# Fitting a nanobody to a phosphopantetheine attachment site

The target, a bacterial phosphopantetheine attachment site, offers a largely helical surface where hydrophobic side chains lie among charged and polar ones. A binder must cover the greasy atoms without leaving polar groups stranded from water. All structures and binding effects here come from a predictive model, not from measurement.

Target sequence: MRGSKPLADAERTQTEAAITALVSRALGDPQQPKPQPHDEFRALGLDSQSLVALIATVERQFGIQFGLDTPPEAFASIAQLTDEVRRLSSAQIAN

Starting nanobody: QVQLQESGGGLVQAGGSLRLSCAASGRTDSLSKTGWFRQAPGKEREFVTAIGSSDGSTNYADSVKGRFTISRDNAKNTAYLQMNSLKPEDTAVYYCAGLVLILGGRSGAAVYWGQGTQVTVSS

Modelled complex:
């Protein structure tokens, strides 16, 4: 590979790891394997109430607010949630 | 599935007050946020306010801060928009909207809309 991944990829990886930890807490089973970024939240066993609470926690931890216009796919997996968190962190900090 | 039923619109004089309600029914445990948009004649729909169902956090458009207050009764699954110090430029159709998180398919969420209620502020 020509050089390393971009620095933006390292920041994304850090954000993704933080969200993964939050998802693991929401699942509540310390014996469960670490969730993978592309695992759909439904397939991980996360119920609707837990997902709603997770999203509120993500907003608090990253200092963002998900809008009613958020792409619906943003809430399907850790990877997609990570992408939207990073997008909002850039936009809402400038505001 | 979530259904949103709005109420409370009407005609009011400038400086007056109205209270809108948005009652949610169906799978309300997946309702993450409830809020209002408005659309005045000849304009694009614009965000007014939203409230988080889990933590009660609120967000307001600058044009309504200090005059409008959103609240929620979790037992009734109902959001309320108290509109005070109304101005003619607040005249619009107000739409309740709900962000519903979906644990299936490739979409992780959907937005559901109420029918809209007319608010008219006379000078």
């Amino acid at each position: 590979m020509r050089g390393s991944k971009p620095l933006a990829d390292a920041e994304r990886t850090q954000t993704e790891a933080a969200i993964t930890a939050l998802v693991s807490r929401a699942l509540g089973d310390p014996q469960q394997p670490k969730p993978q970024p592309h695992d759909e939240f439904r397939a991980l066993g996360l119920d609707s109430q837990s997902l709603v609470a997770l999203i509120a926690t993500v907003e608090r931890q990253f200092g963002i607010q998900f809008g009613l216009d958020t792409p619906p796919e943003a809430f399907a997996s850790i990877a997609q949630l990570t992408d939207e968190v990073r997008r909002l962190s850039s936009a809402q900090i400038a505001n | 599935q979530v259904q949103l039923q709005e109420s409370g619109g009407g005609l009011v004089q400038a400086g007056g007050s109205l209270r809108l309600s948005c009652a949610a029914s169906g799978r309300t445990d997946s309702l993450s946020k409830t809020g209002w948009f408005r659309q005045a004649p000849g304009k694009e729909r614009e965000f007014v306010t939203a409230i988080g169902s889990s933590d009660g956090s609120t967000n307001y458009a600058d044009s309504v801060k200090g005059r409008f207050t959103i609240s929620r009764d979790n037992a009734k699954n109902t959001a309320y928009l108290q509109m005070n110090s109304l101005k003619p430029e607040d005249t619009a159709v107000y739409y309740c909207a709900g962000l519903v998180l979906i644990l299936g398919g490739r979409s992780g969420a959907a937005v559901y809309w109420g029918q809209g209620t007319q608010v008219t502020v006379s000078s």

Numbering is sequential along each chain, following no antibody scheme. Initially, the binder's CDR3 loop covers target L51, V52, I55 and F75, while its framework F37 meets target L68. Each design modifies the incumbent, the best binder so far.

## Design 1: L101Y and L103I

In CDR3, L101 rests against target L51, V52, I55 and F75, and L103 against target F41, R42, D47, S48 and L51. Replacing both is expected to reduce affinity greatly, so the incumbent stays. No reliable pose emerges. The tyrosine may be too large or the isoleucine wrongly branched; their effects cannot be separated.

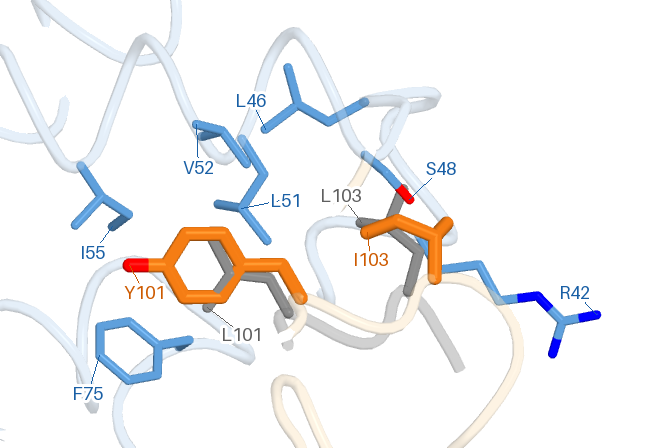
L101Y and L103I near target R42, L51, V52 and F75, with old side chains gray, new ones orange and target residues blue. The close-ups each come from a single predicted structure, whose polar contacts are dashed; the text follows the consensus of the predictions, so the two can differ.

## Design 2: L31F and G108T

CDR1's L31 grazes target V52, and CDR3's G108 shares a backbone hydrogen bond with target P72. Predicted affinity decreases, and the pair is dropped. F31 remains peripheral, while T108 bonds to the target's P72 backbone and contacts its F75 and A76. Other hydrogen bonds come and go, leaving no clear explanation.

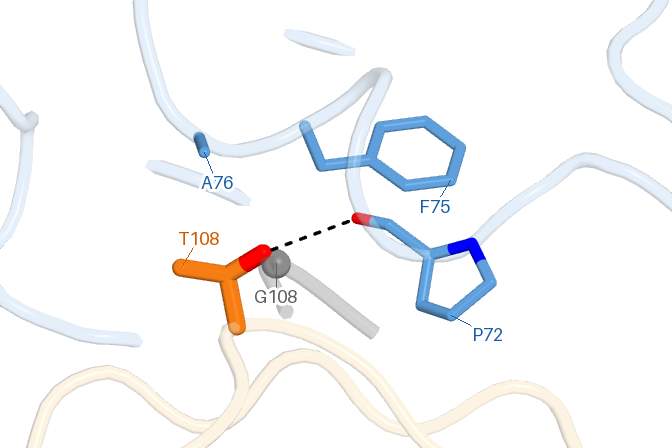
G108T beside target P72, F75 and A76.

## Design 3: D55G and R106Y

D55 in CDR2 sits near the like-charged target E59, while R106 in CDR3 brushes target E73 and A76. Predicted affinity is about the same, and the incumbent stands. The G55 backbone bonds to target R60, and binder S57 to target Q65; Y106 stays marginal. Removing the repulsion brings no evident benefit in this pairing.

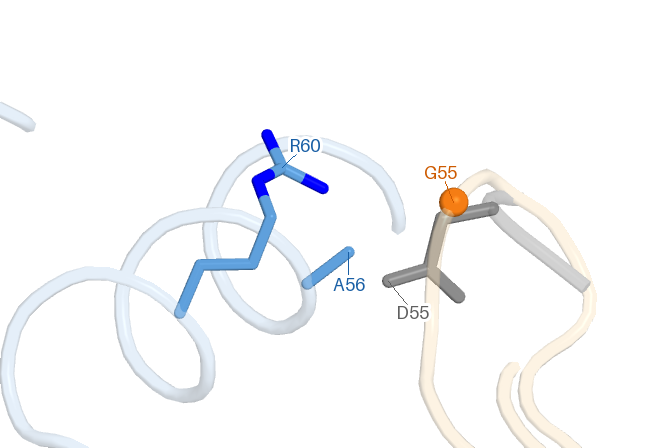
D55G beside target A56 and R60.

## Design 4: G35M

G35 in CDR1 only just reaches target L68. With methionine there, predicted affinity decreases sharply, so glycine stays. The binder cannot be placed with confidence, perhaps because this position has no room for a long side chain.

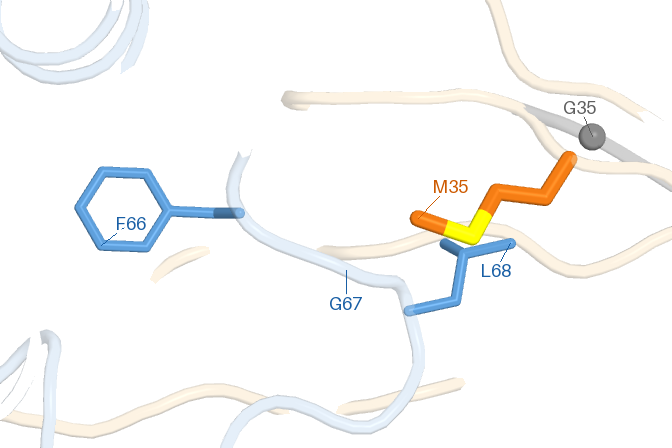
G35M laid onto the incumbent's pose, near target F66, G67 and L68.

## Design 5: K33R and R106H

CDR1's K33 forms a salt bridge with target E59, hydrogen-bonds to target Q65 and leans on target F66. Binder R106 skims target E73 and A76. The substitutions are expected to reduce affinity greatly and are discarded. No dependable pose results. Arginine keeps the charge, so its broader tip may fit poorly, although H106 could also contribute.

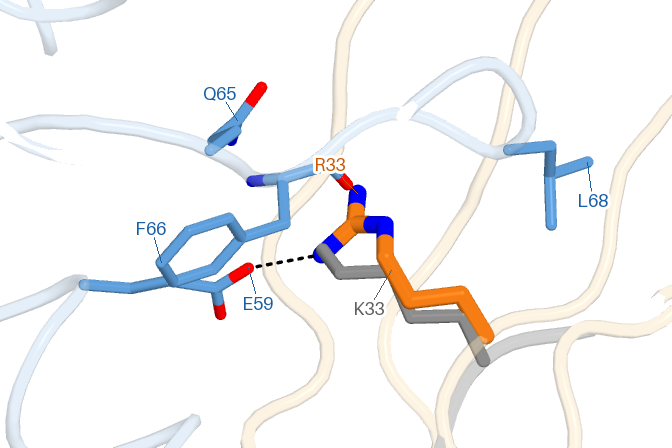
K33R near target E59, Q65, F66 and L68.

## Design 6: G35L

Leucine now replaces the CDR1 glycine bordering target L68. A large decrease in predicted affinity leaves the incumbent in place, and the pose is again uncertain. Both a straight and a branched side chain fare badly, suggesting that bulk obstructs the target or disturbs the nanobody itself.

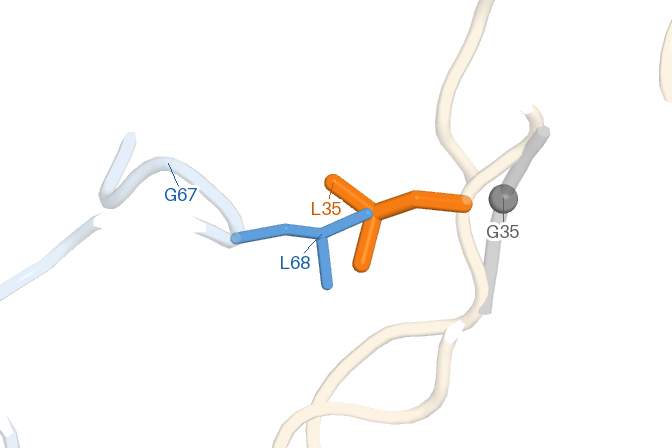
G35L laid onto the incumbent's pose, near target G67 and L68.

## Design 7: L31I and V111I

Binder L31 lightly touches target V52, as CDR3's V111 does target L68. Predicted affinity hardly moves, and neither substitution is kept. I31 stays marginal, and I111 settles against target L68, but binder L101 loses target I55. The gain and loss may cancel.

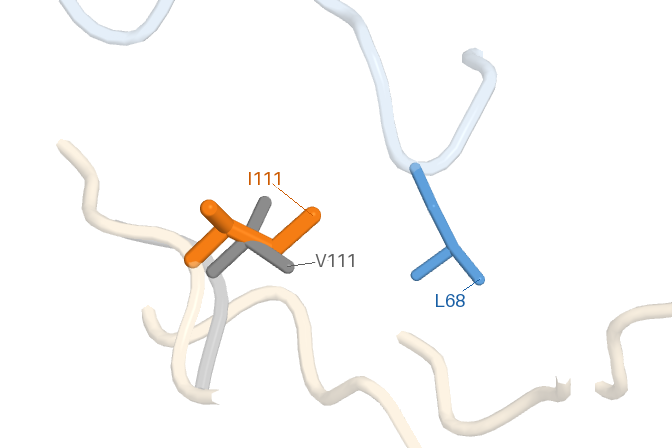
V111I beside target L68.

## Design 8: L99Y and G108E

In CDR3, L99 lies against target F75, and G108 bonds to the backbone of target P72. Predicted affinity decreases steeply, so both remain. Without a trustworthy pose the cause is uncertain, but a bulky phenol or a carboxylate could be costly to bury against this nonpolar patch.

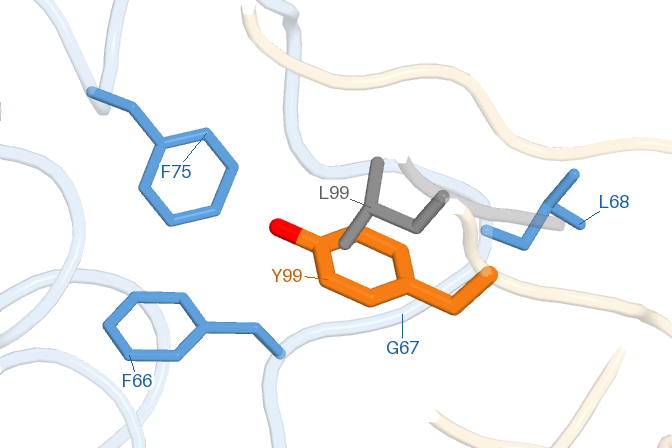
L99Y near target F66, G67, L68 and F75.

## Design 9: S32Y and G104Y

S32 in CDR1 scarcely reaches target V52 and I55, and G104 in CDR3 grazes target R42. The two tyrosines are expected to enhance affinity, and this design becomes the incumbent.

Y32 covers target V52, I55, A56 and E59, hydrogen-bonding to E59 and the backbones of I55 and A56. Binder Y104 stays peripheral, and G108 loses its bond to target P72. Filling the space at position 32 probably supplies the gain, though it is not tested alone.

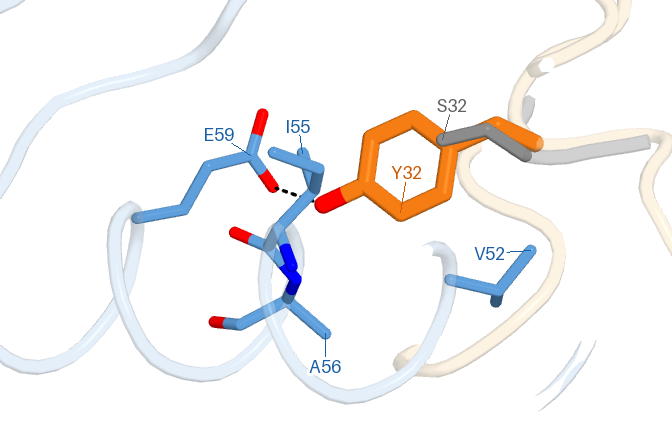
S32Y beside target V52, I55, A56 and E59.

## Design 10: Y32L

Leucine replaces the new CDR1 tyrosine, which combines packing and hydrogen bonds across target V52, I55, A56 and E59. Predicted affinity increases, and L32 is carried forward. It contacts target V52, I55 and now F75, while binder L101 gives up target I55. Hydrophobic fit seems to outweigh the lost hydrogen bonds, which must always compete with water.

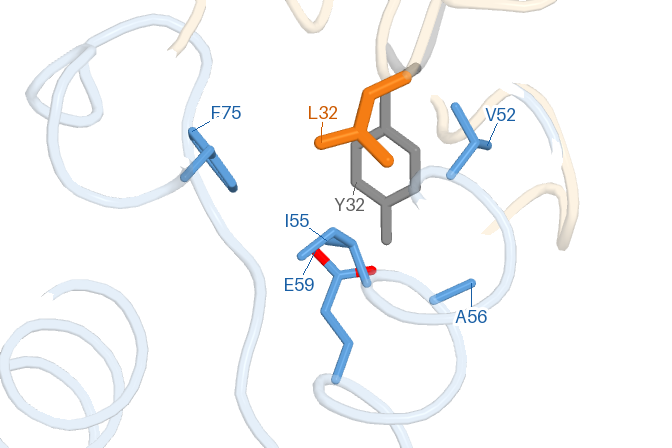
Y32L among target V52, I55, A56, E59 and F75.

## Design 11: L103Y

Binder L103 nestles against target F41, R42, D47, S48 and L51. Tyrosine here is expected to reduce affinity and is not retained. Y103 gains hydrogen bonds with target R42 and the L46 backbone but loses target F41. The polar gains apparently fail to repay the altered packing.

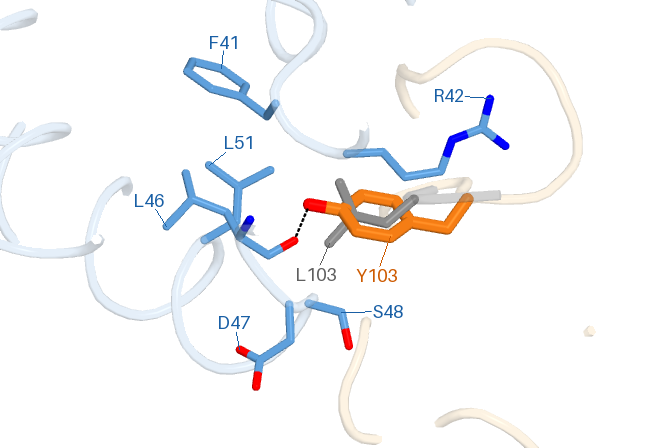
L103Y among target F41, R42, L46, D47, S48 and L51.

## Design 12: Y104Q

Binder Y104 makes only glancing contact with target R42. Glutamine leaves predicted affinity essentially unchanged, so the incumbent keeps tyrosine. Q104 finds no lasting partner. This indifference supports the inference that position 32 drives the gain in design 9.

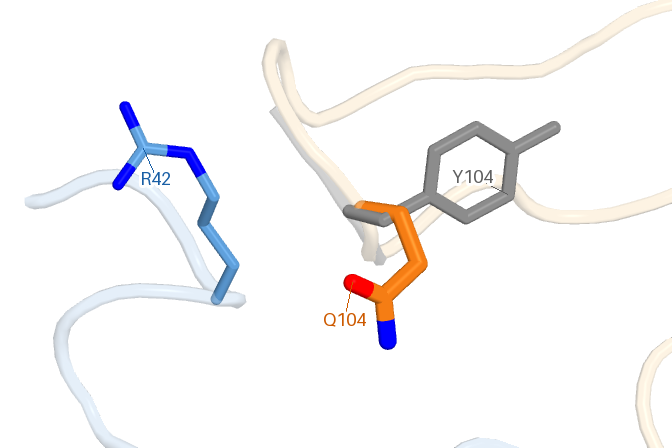
Y104Q near target R42.

## Design 13: T58S and L101S

The backbone of CDR2's T58 bonds to target Q65, while binder L101 covers target L51, V52 and F75. Predicted affinity decreases greatly, and both serines are rejected. S58 has no persistent contact, and S101 retains only target L51. Lost hydrophobic burial and the lost hydrogen bond may both matter.

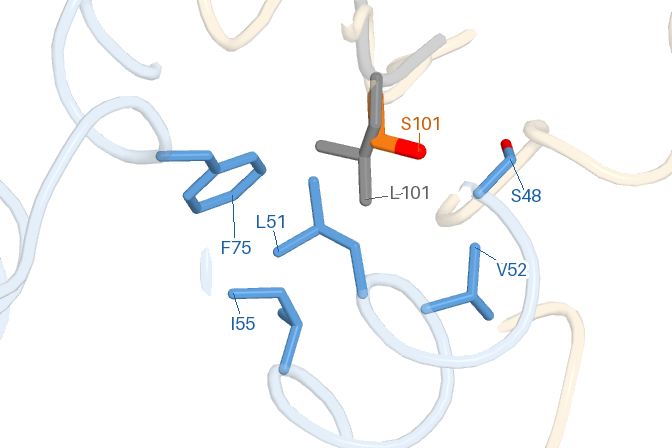
L101S near target S48, L51, V52, I55 and F75.

## Design 14: G105L

G105 in CDR3 skirts target E40 and R42. Leucine is expected to reduce affinity, so the incumbent stands. L105 merely brushes target R42, and binder L103 loses target F41. Glycine may permit a loop shape that leucine resists.

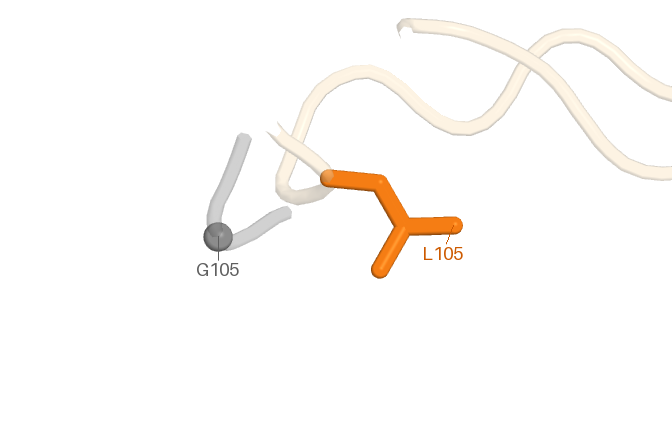
G105L with the incumbent laid onto the new pose and no target residue near enough to draw.

## Design 15: L101T

Binder L101, touching target L51, V52 and F75, now changes alone. Predicted affinity decreases, and leucine stays. T101 keeps target L51 and F75 but loses V52. Binder K33 gains a hydrogen bond to target Q65, and binder L99 meets target F66, yet these seem not to compensate for a shorter, more polar side chain.

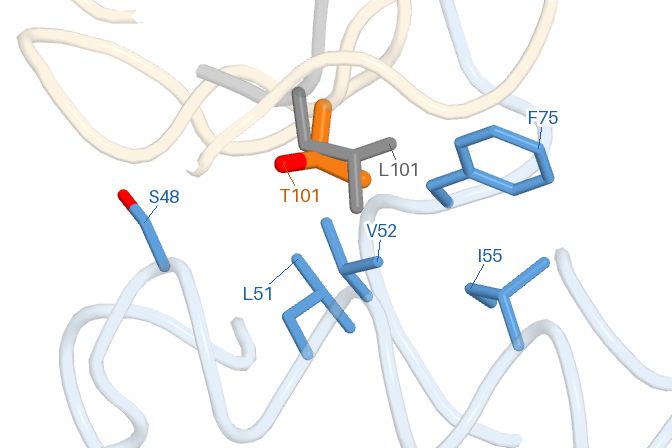
L101T near target S48, L51, V52, I55 and F75.

## Design 16: S57R and G108P

CDR2's S57 lies at the fringe of target E59 and Q65, and binder G108 now only skims target P72, F75 and A76. Together the substitutions are expected to enhance affinity, giving a new incumbent.

R57 bonds to the target's I64 backbone and lies along its Q65. P108 fits against target P72, E73, F75 and A76, and may also stiffen CDR3. Either substitution could supply the gain, which comes despite binder L103 losing target F41 and L51, and binder A109 losing its backbone bond to target P72.

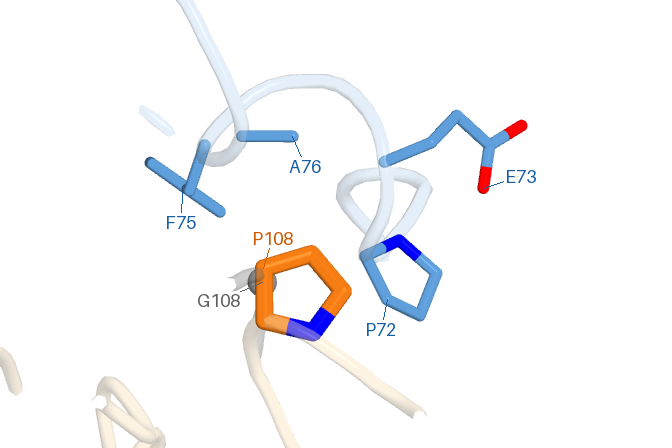
G108P beside target P72, E73, F75 and A76.

## Design 17: L32I and A109S

Binder L32 touches target V52, I55 and F75, and CDR3's A109 touches target P72 and F75. Predicted affinity decreases, so neither substitution is adopted. I32 loses target I55 and S109 loses target P72, although binder L103 regains target L51. Poorer nonpolar packing at either substituted position could be responsible.

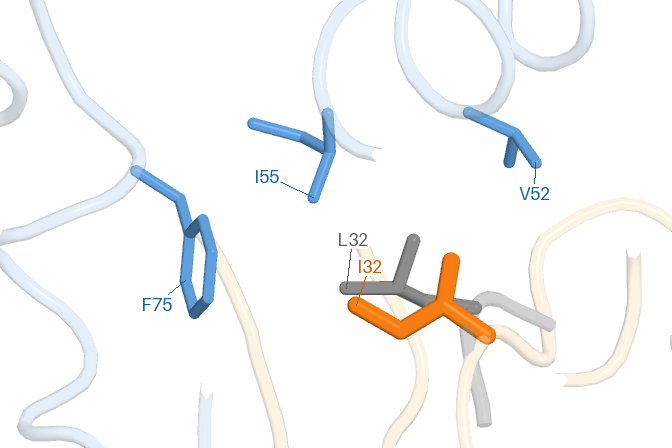
L32I beside target V52, I55 and F75.

## The combination of S32L, S57R, G104Y and G108P

Design 16 is the best overall, with a confidently modelled interface and a large increase in predicted affinity over the start.

Final sequence: QVQLQESGGGLVQAGGSLRLSCAASGRTDSLLKTGWFRQAPGKEREFVTAIGSSDGRTNYADSVKGRFTISRDNAKNTAYLQMNSLKPEDTAVYYCAGLVLILYGRSPAAVYWGQGTQVTVSS

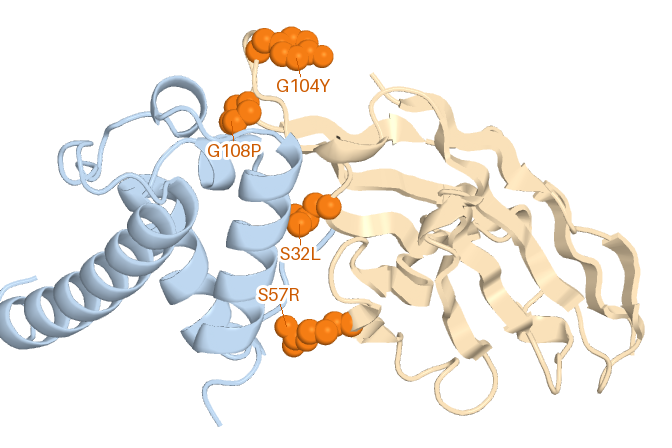
The final complex, with the target pale blue, the binder pale orange and side chains that differ from the start as orange spheres.

## What this target wants from a binder

The predictions favor a hydrophobic center of binder leucines at 32, 99 and 101, gathered around target F75 and extending to its L51, V52, I55 and L68. In single substitutions, leucine outperforms tyrosine at 32, threonine at 101 and tyrosine at nearby 103. Compact, nonpolar P108 and A109 on the binder cover the patch around target P72.

At the polar edge, the favored binder pairs K33 with target E59, and uses R57 and T58 to hydrogen-bond along target I64 and Q65. Evidence for these positions, as for 99, 108 and 109, comes only from paired substitutions.

The predictions argue against bulky replacements for binder G35 or G105 and against trading well-fitted leucines for polar side chains. Binder position 104, which hardly meets the target, accepts tyrosine and glutamine about equally.